User: The target is a transporter from Pseudomonadota, possibly a single domain of it.

Target sequence: MKISARNVFEGNISAITAGPVSAEVELTTVGGDRIVGTITQASAASLGLAVGKPAVALVKASSVMVMTDGSDVQLSARNCLAGSVKKYVPGPVSAEVVIGLPGGAEIFASITREAAGDLGIKEGLSATAVIKASSVIIGARR

Starting binder sequence: SGIWYFALTPGAGGDDIRVIAEFMLEQYPADELVESLAEQIEEQGMSPEDAEEYMDAVEAAVAAQ

In silico complex, binder last:
């Protein structure tokens, strides 16, 4: 089975926070969605990353977790993108869930069929896409 | 516009490399892609062992097209 970059977010770098070993990079899309990824300092230097530069974030659909309801749970994941279910495609083992964001972007999540059932996934349901910064792949153009 | 360059994440594995290769293959011919990704590996200071794993994943993604 191919693993594809189901989620592609194109935008510009809006923030970089440098640490001693790694850096956090925030990308802002045209629709205003903010995606945070973690990269090594060597990569940050090699790519010449700077605020304002065009960038892309790739996120595997299998790396997107789905959270439902208005829980006040605090999570360590840097990307909690609240929206609503636009599409639900159940398969025999897995299910595709598409979450629409207020800015118009869509996020594709691949979760188990059982999890989708337990969460009550259906079109129109409020849902939050949860993505660890370490699961975000950052690209840039020089 | 230039070609896309991808940053390494701490603890990145072959699965991330496959995702990158699949994205790049949608936009660039496979022969151009293999050389470009090899150059990116060298520029980012990847160890020889990690570089070999990286290139194996790229070649596998190319072969799957």
């Amino acid at each position: 089975m191919k693993i594809s970059a189901r989620n592609v977010f194109e935008g510009n770098i809006s923030a970089i926070t440098a640490g001693p070993v790694s850096a956090e990079v925030e990308l802002t899309t045209v629709g205003g969605d903010r995606i945070v990824g973690t990269i090594t300092q060597a990569s940050a230097a090699s790519l010449g990353l700077a605020v304002g530069k065009p960038a892309v974030a790739l996120v595997k659909a299998s790396s997107v977790m789905v959270m439902t309801d208005g829980s006040d749970v605090q999570l360590s994941a840097r990307n909690c993108l609240a929206g609503s279910v636009k599409k639900y495609v159940p398969g025999p083992v897995s299910a595709e869930v598409v979450i629409g964001l207020p800015g118009g972007a869509e996020i594709f999540a691949s979760i188990t069929r059982e999890a989708a059932g337990d969460l009550g996934i259906k079109e129109g349901l409020s849902a939050t896409a949860v993505i660890k910064a370490s699961s975000v792949i950052i690209g840039a153009r020089r | 516009s230039g070609i896309w360059y991808f940053a390494l994440t701490p603890g990145a594995g072959g699965d991330d490399i496959r995702v990158i290769a699949e994205f790049m293959l949608e936009q660039y011919p496979a022969d151009e892609l293999v050389e470009s990704l090899a150059e990116q590996i060298e520029e980012q200071g990847m160890s020889p062992e990690d570089a070999e794993e990286y290139m194996d994943a790229v070649e596998a993604a190319v072969a799957a097209q």

All structures and binding effects discussed here are computed predictions, not measurements.

What does the binder substitution Q65T do in the first round?

Advisor: Q65, the binder's C-terminal residue, has no steady contact with the target. The variant scores about level with the starting design, which remains the incumbent, the best design so far. T65 rests against target M1, while binder R18 gains a hydrogen bond to target S4 and binder E26 meets target I3. These additions near the target's N-terminus seem to count for little.

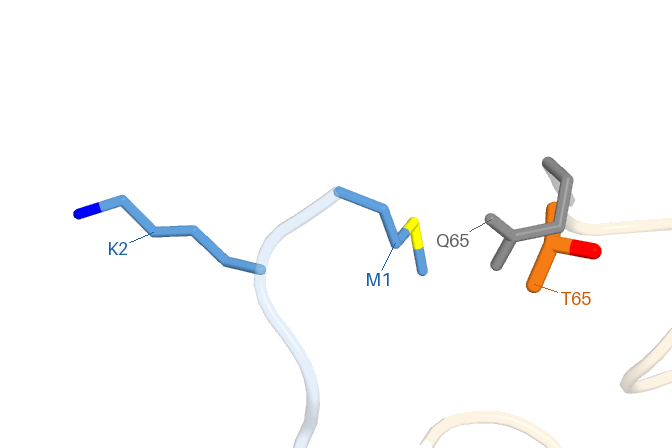
Q65T beside target M1 and K2, with the old side chain in gray, the new one in orange and target residues in blue. Here and below, any dashes link polar atoms that lie close in one sampled model; the discussion ignores those that don't recur across predictions.

User: What about A7Y?

Advisor: A7, in the binder's N-terminal loop, touches target I39 and shares a backbone hydrogen bond with target I138. Tyrosine comes out about even in the prediction, so alanine stays. Y7 keeps those interactions and spreads over target S43, A44, L47, L49 and I138 through A140. There appears to be room for a ring, but covering more surface brings no clear benefit.

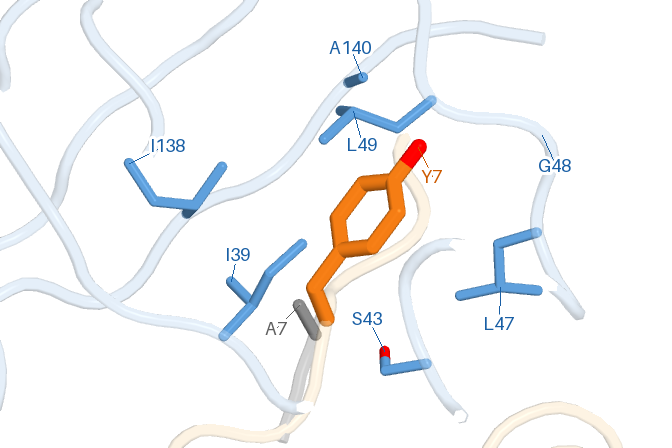
A7Y among target I39, S43, L47, L49, I138 and A140.

User: How does T9S fare?

Advisor: T9, in the same loop, only grazes target T38, I39, T40, S134 and V136. The variant is about as likely to bind as the incumbent, by the model, and is not kept. Serine brushes the same residues except V136, while binder V19 and E22 lose contacts with target A5 and the S4 backbone, respectively. Threonine's methyl group probably contributes little.

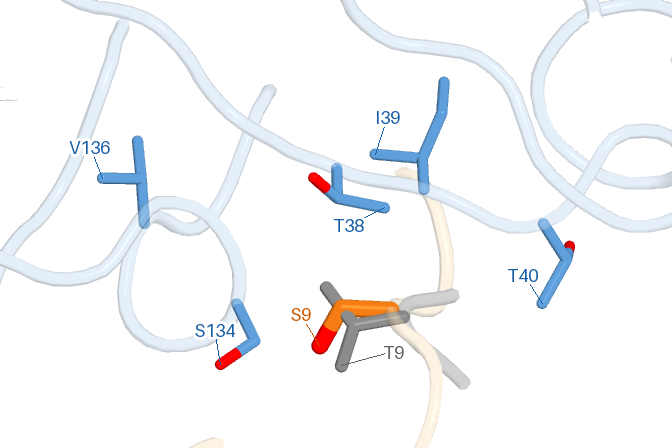
T9S near target T38, I39, T40, S134 and V136.

User: And T9E?

Advisor: This replaces the same lightly engaged threonine. It scores far above the incumbent and takes its place. E9 hydrogen-bonds to target S43. In the binder's first helix, E22 and E26 form salt bridges with target R6, which binder V19 now touches too. Binder Y5 loses target L47, and binder F6 loses target I137 and I138. Glutamate reaches farther than threonine or serine, and the gain may reflect both its new bond and an adjusted fit around R6.

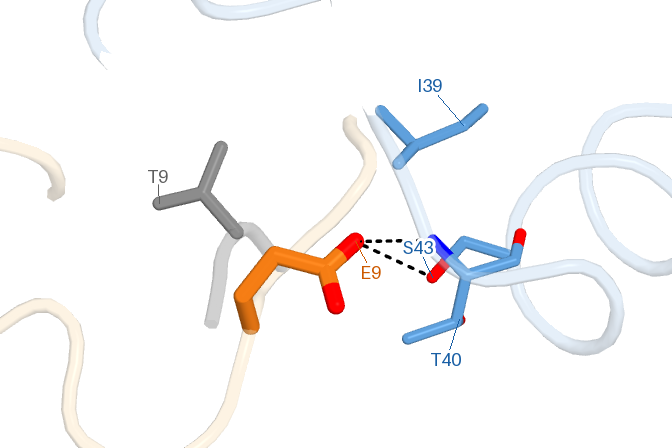
T9E with target I39, T40 and S43, the old binder laid onto the new pose.

User: With E9 in place, what does S36D do?

Advisor: S36 sits in the binder's second helix, without a steady target partner. The variant comes out far behind in the prediction and is dropped. D36 has no partner either, and binder F6 regains target I138, so the contacts do not explain the result. Aspartate's poor helix-forming tendency might unsettle the fold.

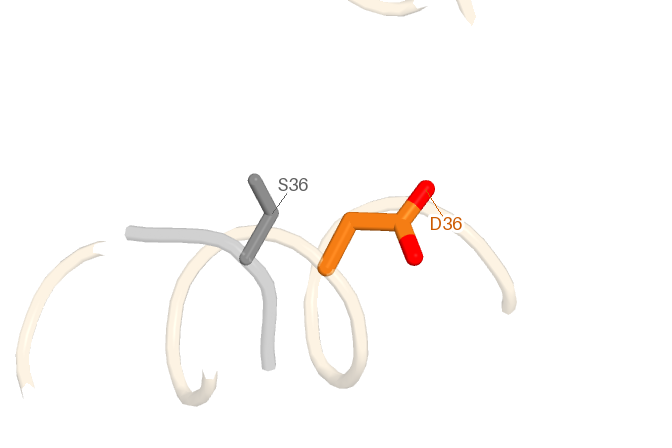
S36D, with no target residue close enough to be drawn.

User: What happens with A12M?

Advisor: A12, in the loop leading into the binder's first helix, makes no consistent target contact. The methionine variant is more likely to bind, by the model, and becomes the incumbent. M12 lies against target I137, and binder E9 adds a hydrogen bond to target T40. Meanwhile binder V19 loses I137, and binder Y28 loses a hydrogen bond to target R141. The longer nonpolar side chain plausibly helps by covering hydrophobic surface that alanine cannot reach.

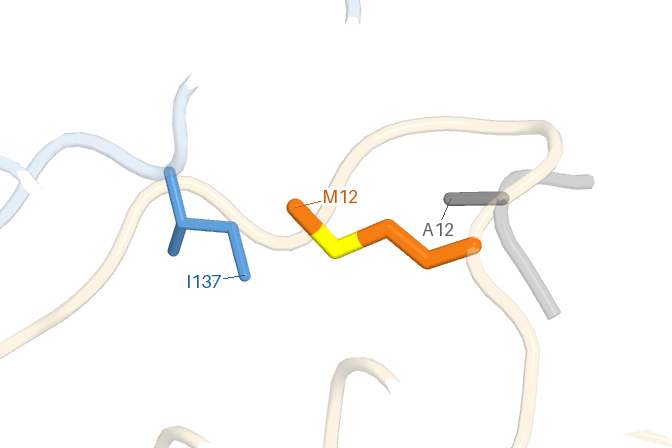
A12M beside target I137.

User: How does Y5W compare?

Advisor: Binder loop residue Y5 leans on target R142 and pairs its backbone with that of target A140. Tryptophan scores below the incumbent, so tyrosine stays. W5 preserves both interactions, and binder I3, F6 and Y28 gain contacts with target R142, I138 and R141, respectively. Nothing in these contacts accounts for the decline, though the larger ring may be harder to accommodate.

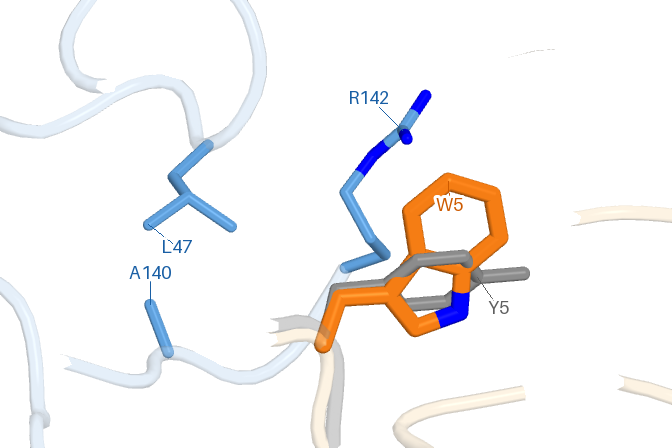
Y5W with target L47, A140 and R142.

User: What about E43W?

Advisor: E43, in the binder's second helix, forms a salt bridge with target R142. By the model, the variant is far less likely to bind, and it is set aside. W43 still touches R142 but cannot complement its charge. Losing the ion pair, adding a bulky hydrophobic ring at a polar site, or both could be responsible.

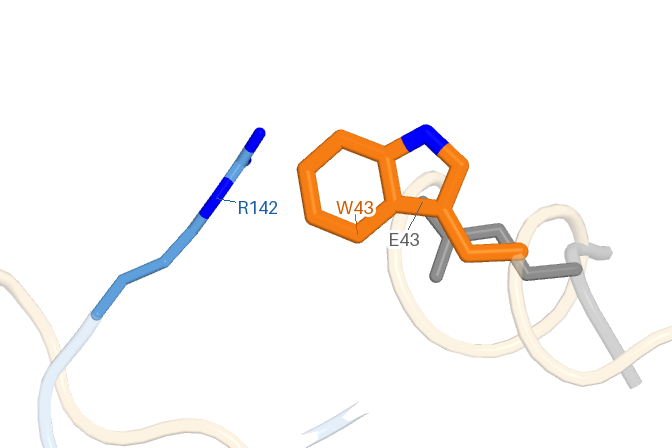
E43W beside target R142.

User: What does I20M do?

Advisor: I20, in the binder's first helix, sits against target I137. Methionine comes out far behind in the prediction and is not carried forward. M20 touches the same residue, so the contacts alone give no explanation. Isoleucine's compact, branched shape may fit better than a flexible chain.

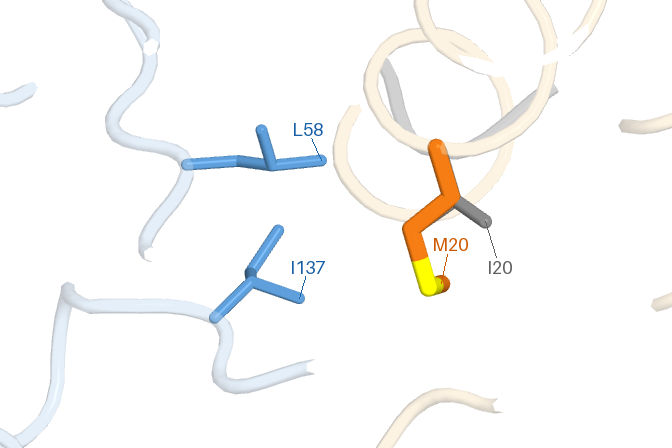
I20M near target L58 and I137.

User: And I20F at the same position?

Advisor: Again the starting point is isoleucine against target I137. This variant also scores far below the incumbent, and I20 stays. F20 meets target L58 instead, while binder V19 picks up I137. Together with methionine, this suggests that the site depends on side-chain shape as well as hydrophobicity.

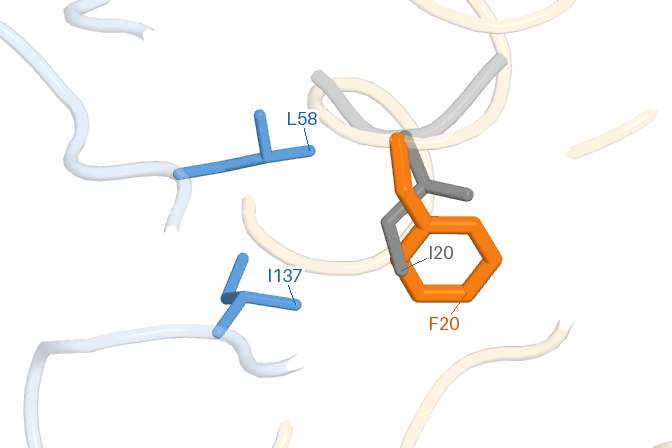
I20F near target L58 and I137.

User: How does the round with E22D go?

Advisor: E22, in the binder's first helix, has a salt bridge to target R6. The prediction puts the two designs about level, leaving the incumbent in place. The shorter aspartate only skims R6, and binder V19 regains target I137. This bridge seems dispensable, perhaps because binder E26 still pairs with the same arginine.

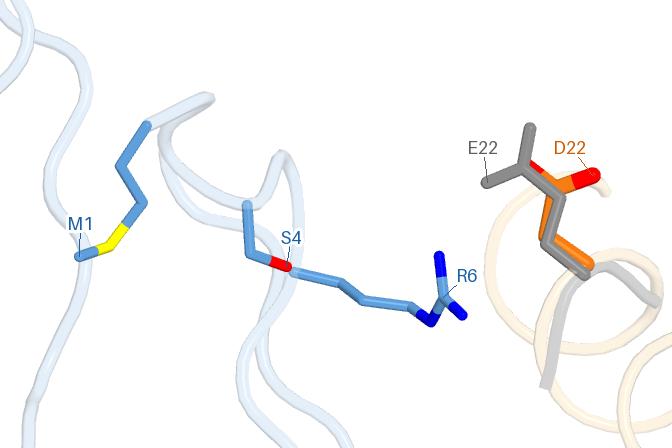
E22D with target M1, S4 and R6.

User: Then what about E26I?

Advisor: Binder E26 makes its salt bridge to target R6 from one helical turn farther along. With isoleucine the design is less likely to bind, by the model, so glutamate is retained. I26 has no lasting target contact. The likely cost is the missing negative charge near R6, a charge that E22D preserves at its own position.

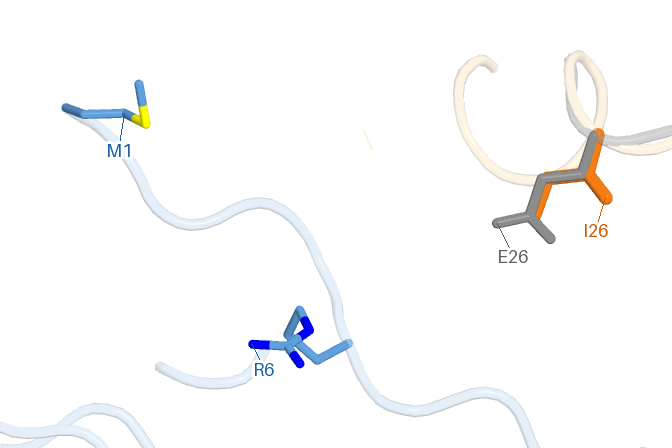
E26I with target M1 and R6.

User: What happens with Y5R?

Advisor: Binder Y5 still rests on target R142, with a backbone hydrogen bond to target A140. Arginine scores about the same as the incumbent and is not adopted. R5 keeps both interactions but brings a positive charge close to R142. Binder E43 loses its salt bridge to R142, while binder W4 gains target P54. Position 5 apparently needs no aromatic ring, and the lost bridge alone may not explain the E43W result.

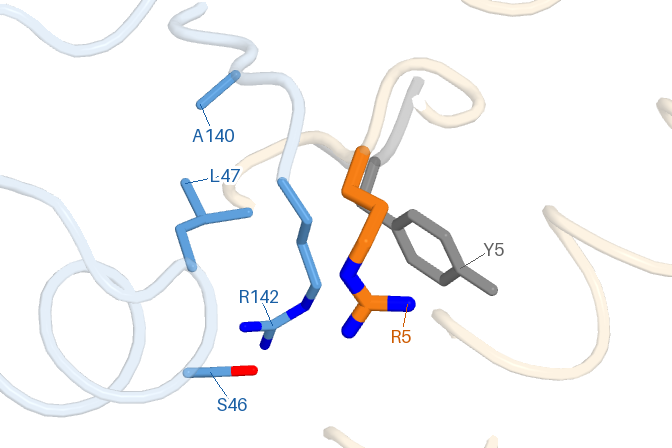
Y5R among target S46, L47, A140 and R142.

User: How does L8A fare?

Advisor: In the incumbent, binder loop residue L8 makes only glancing contact with target S43. Alanine comes out far behind in the prediction, so leucine stays. A8 grazes S43 too, but neighboring A7 loses its backbone hydrogen bond to target I138 and meets target S43 and L47. Binder F6 gains contact with I138. Leucine may hold the loop in a shape suited to backbone pairing.

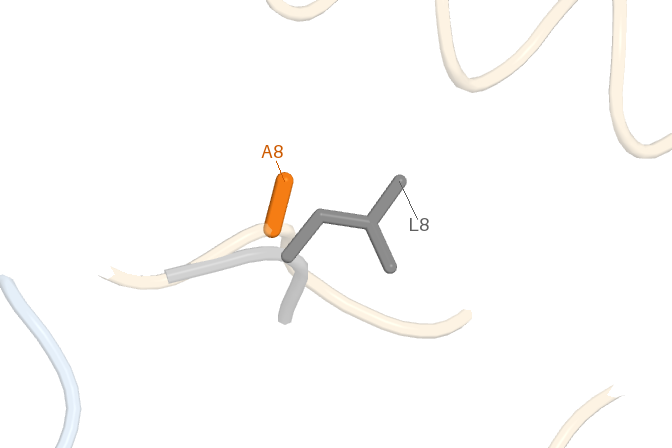
L8A, with no target residue near enough to show.

User: What does V19D do?

Advisor: V19, in the binder's first helix, nestles among target R6, L58 and K60. The variant scores far below the incumbent and is discarded. D19 forms a salt bridge with K60 but gives up valine's packing. Elsewhere, binder E43 loses its bridge to target R142, and binder W4 gains target P54. An ion pair probably cannot repay the cost of placing a charge against leucine and the nonpolar stems of arginine and lysine.

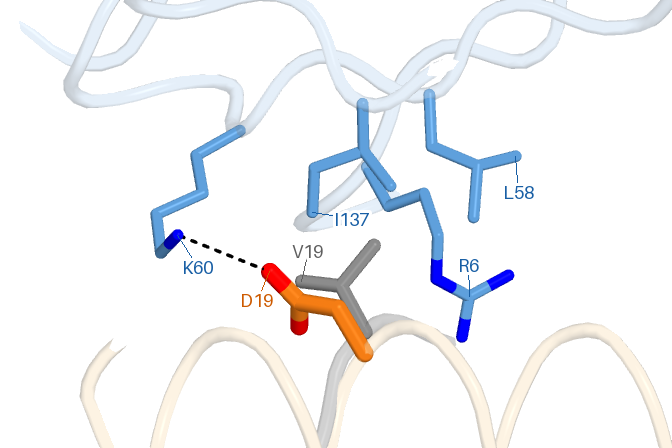
V19D among target R6, L58, K60 and I137.

User: And W4N?

Advisor: W4, in the binder's N-terminal loop, lies across target A55, V56, G139, A140 and R141. The variant is far less likely to bind, by the model, and tryptophan stays. The prediction cannot place this binder reliably, so its contacts cannot be described. The broad indole ring is probably an anchor that small, polar asparagine cannot replace.

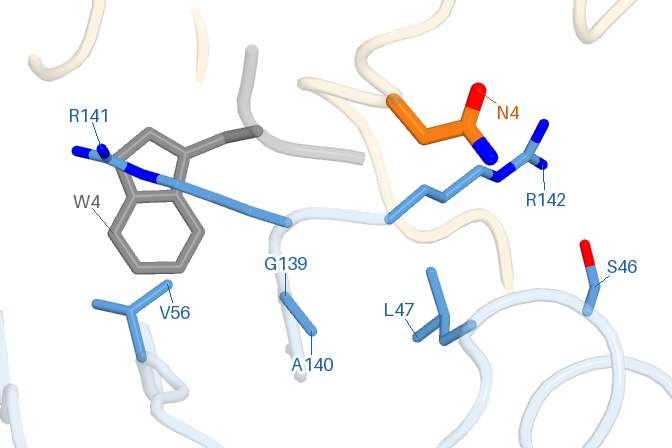
W4N laid onto the earlier design's pose, with target residues including V56, G139, A140 and R141.

User: What about L8H?

Advisor: Binder L8, as before, just brushes target S43. Histidine comes out behind in the prediction and is not kept. H8 makes the same faint contact, which leaves the decline unexplained. If leucine supports the loop, histidine's bulk may replace it in part, consistent with a smaller penalty than alanine's.

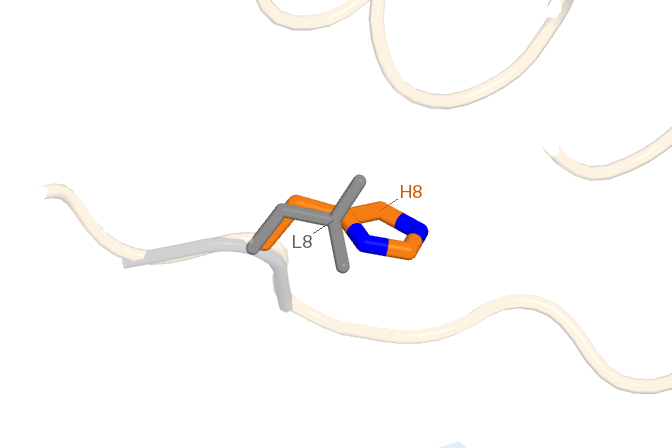
L8H, with no target residue within drawing range.

User: How does L33V compare?

Advisor: L33, in the binder's second helix, has no stable contact with the target. Valine scores above the incumbent and is carried forward with E9 and M12. V33 does not engage the target either, so the interface offers no explanation. A change in the binder's own helix packing is one possibility.

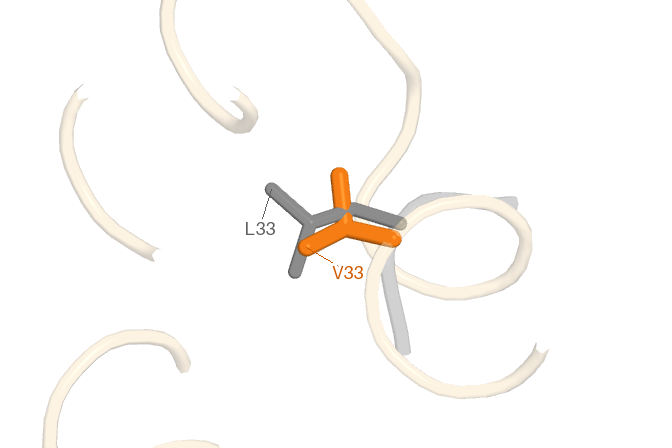
L33V, with no target residue close enough to appear.

User: What does M12A do in this background?

Advisor: Binder M12 lies against target I137, and this substitution restores the starting residue. The variant comes out behind in the prediction, so methionine remains. A12 has no steady target contact, and binder E9 loses its contact with target I39, although binder V19 regains I137. Methionine thus beats alanine in both backgrounds, supporting the idea that its reach toward I137 matters.

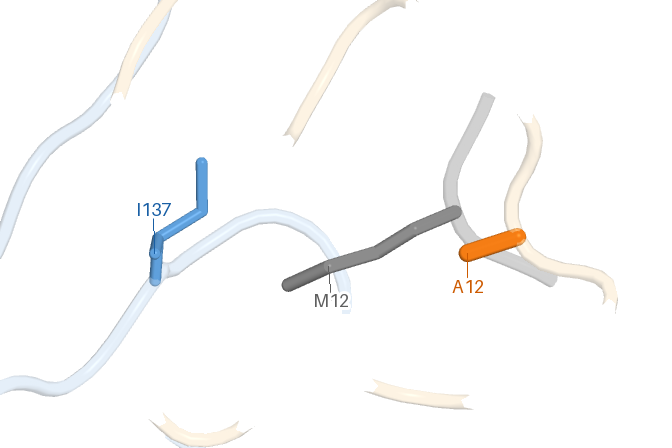
M12A beside target I137.

User: Which design is best overall, and what does this target want from a binder?

Advisor: The best of the series is T9E+A12M+L33V, which scores far above the start and has a confidently predicted interface.

Its sequence: SGIWYFALEPGMGGDDIRVIAEFMLEQYPADEVVESLAEQIEEQGMSPEDAEEYMDAVEAAVAAQ

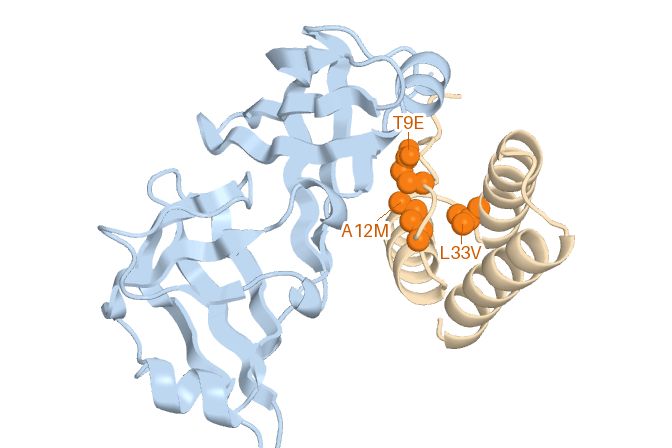
The whole final complex, with the target in pale blue, the binder in pale orange and side chains that differ from the start as orange spheres.

The predictions favor a binder loop that pairs with a target strand and its adjoining loop, through backbone hydrogen bonds from binder A7 and Y5 to target I138 and A140. Binder W4 supplies a large ring over target A55, V56 and G139 through R141. Position 9 does best with glutamate reaching target T40 and S43, and position 12 with methionine reaching target I137.

In the binder's first helix, they favor branched, nonpolar V19 and I20 against target L58 and I137, respectively. Binder F6 and F23, neither of them varied, also cover target V56 and L58. Acidic side chains border this patch: binder D15 and D16 pair with target K60, E22 and E26 with target R6, and E43 with target R142. Glutamate looks worth keeping at 26 and 43, whereas 22 tolerates aspartate. Binder L8, V33 and S36 are preferred despite little or no target contact.

The predictions argue against aspartate at binder positions 19 and 36, methionine or phenylalanine at 20, tryptophan at 5 or 43, isoleucine at 26, asparagine at 4, and alanine or histidine at 8. Extra contacts alone, as with A7Y or Q65T, do not ensure better predicted binding.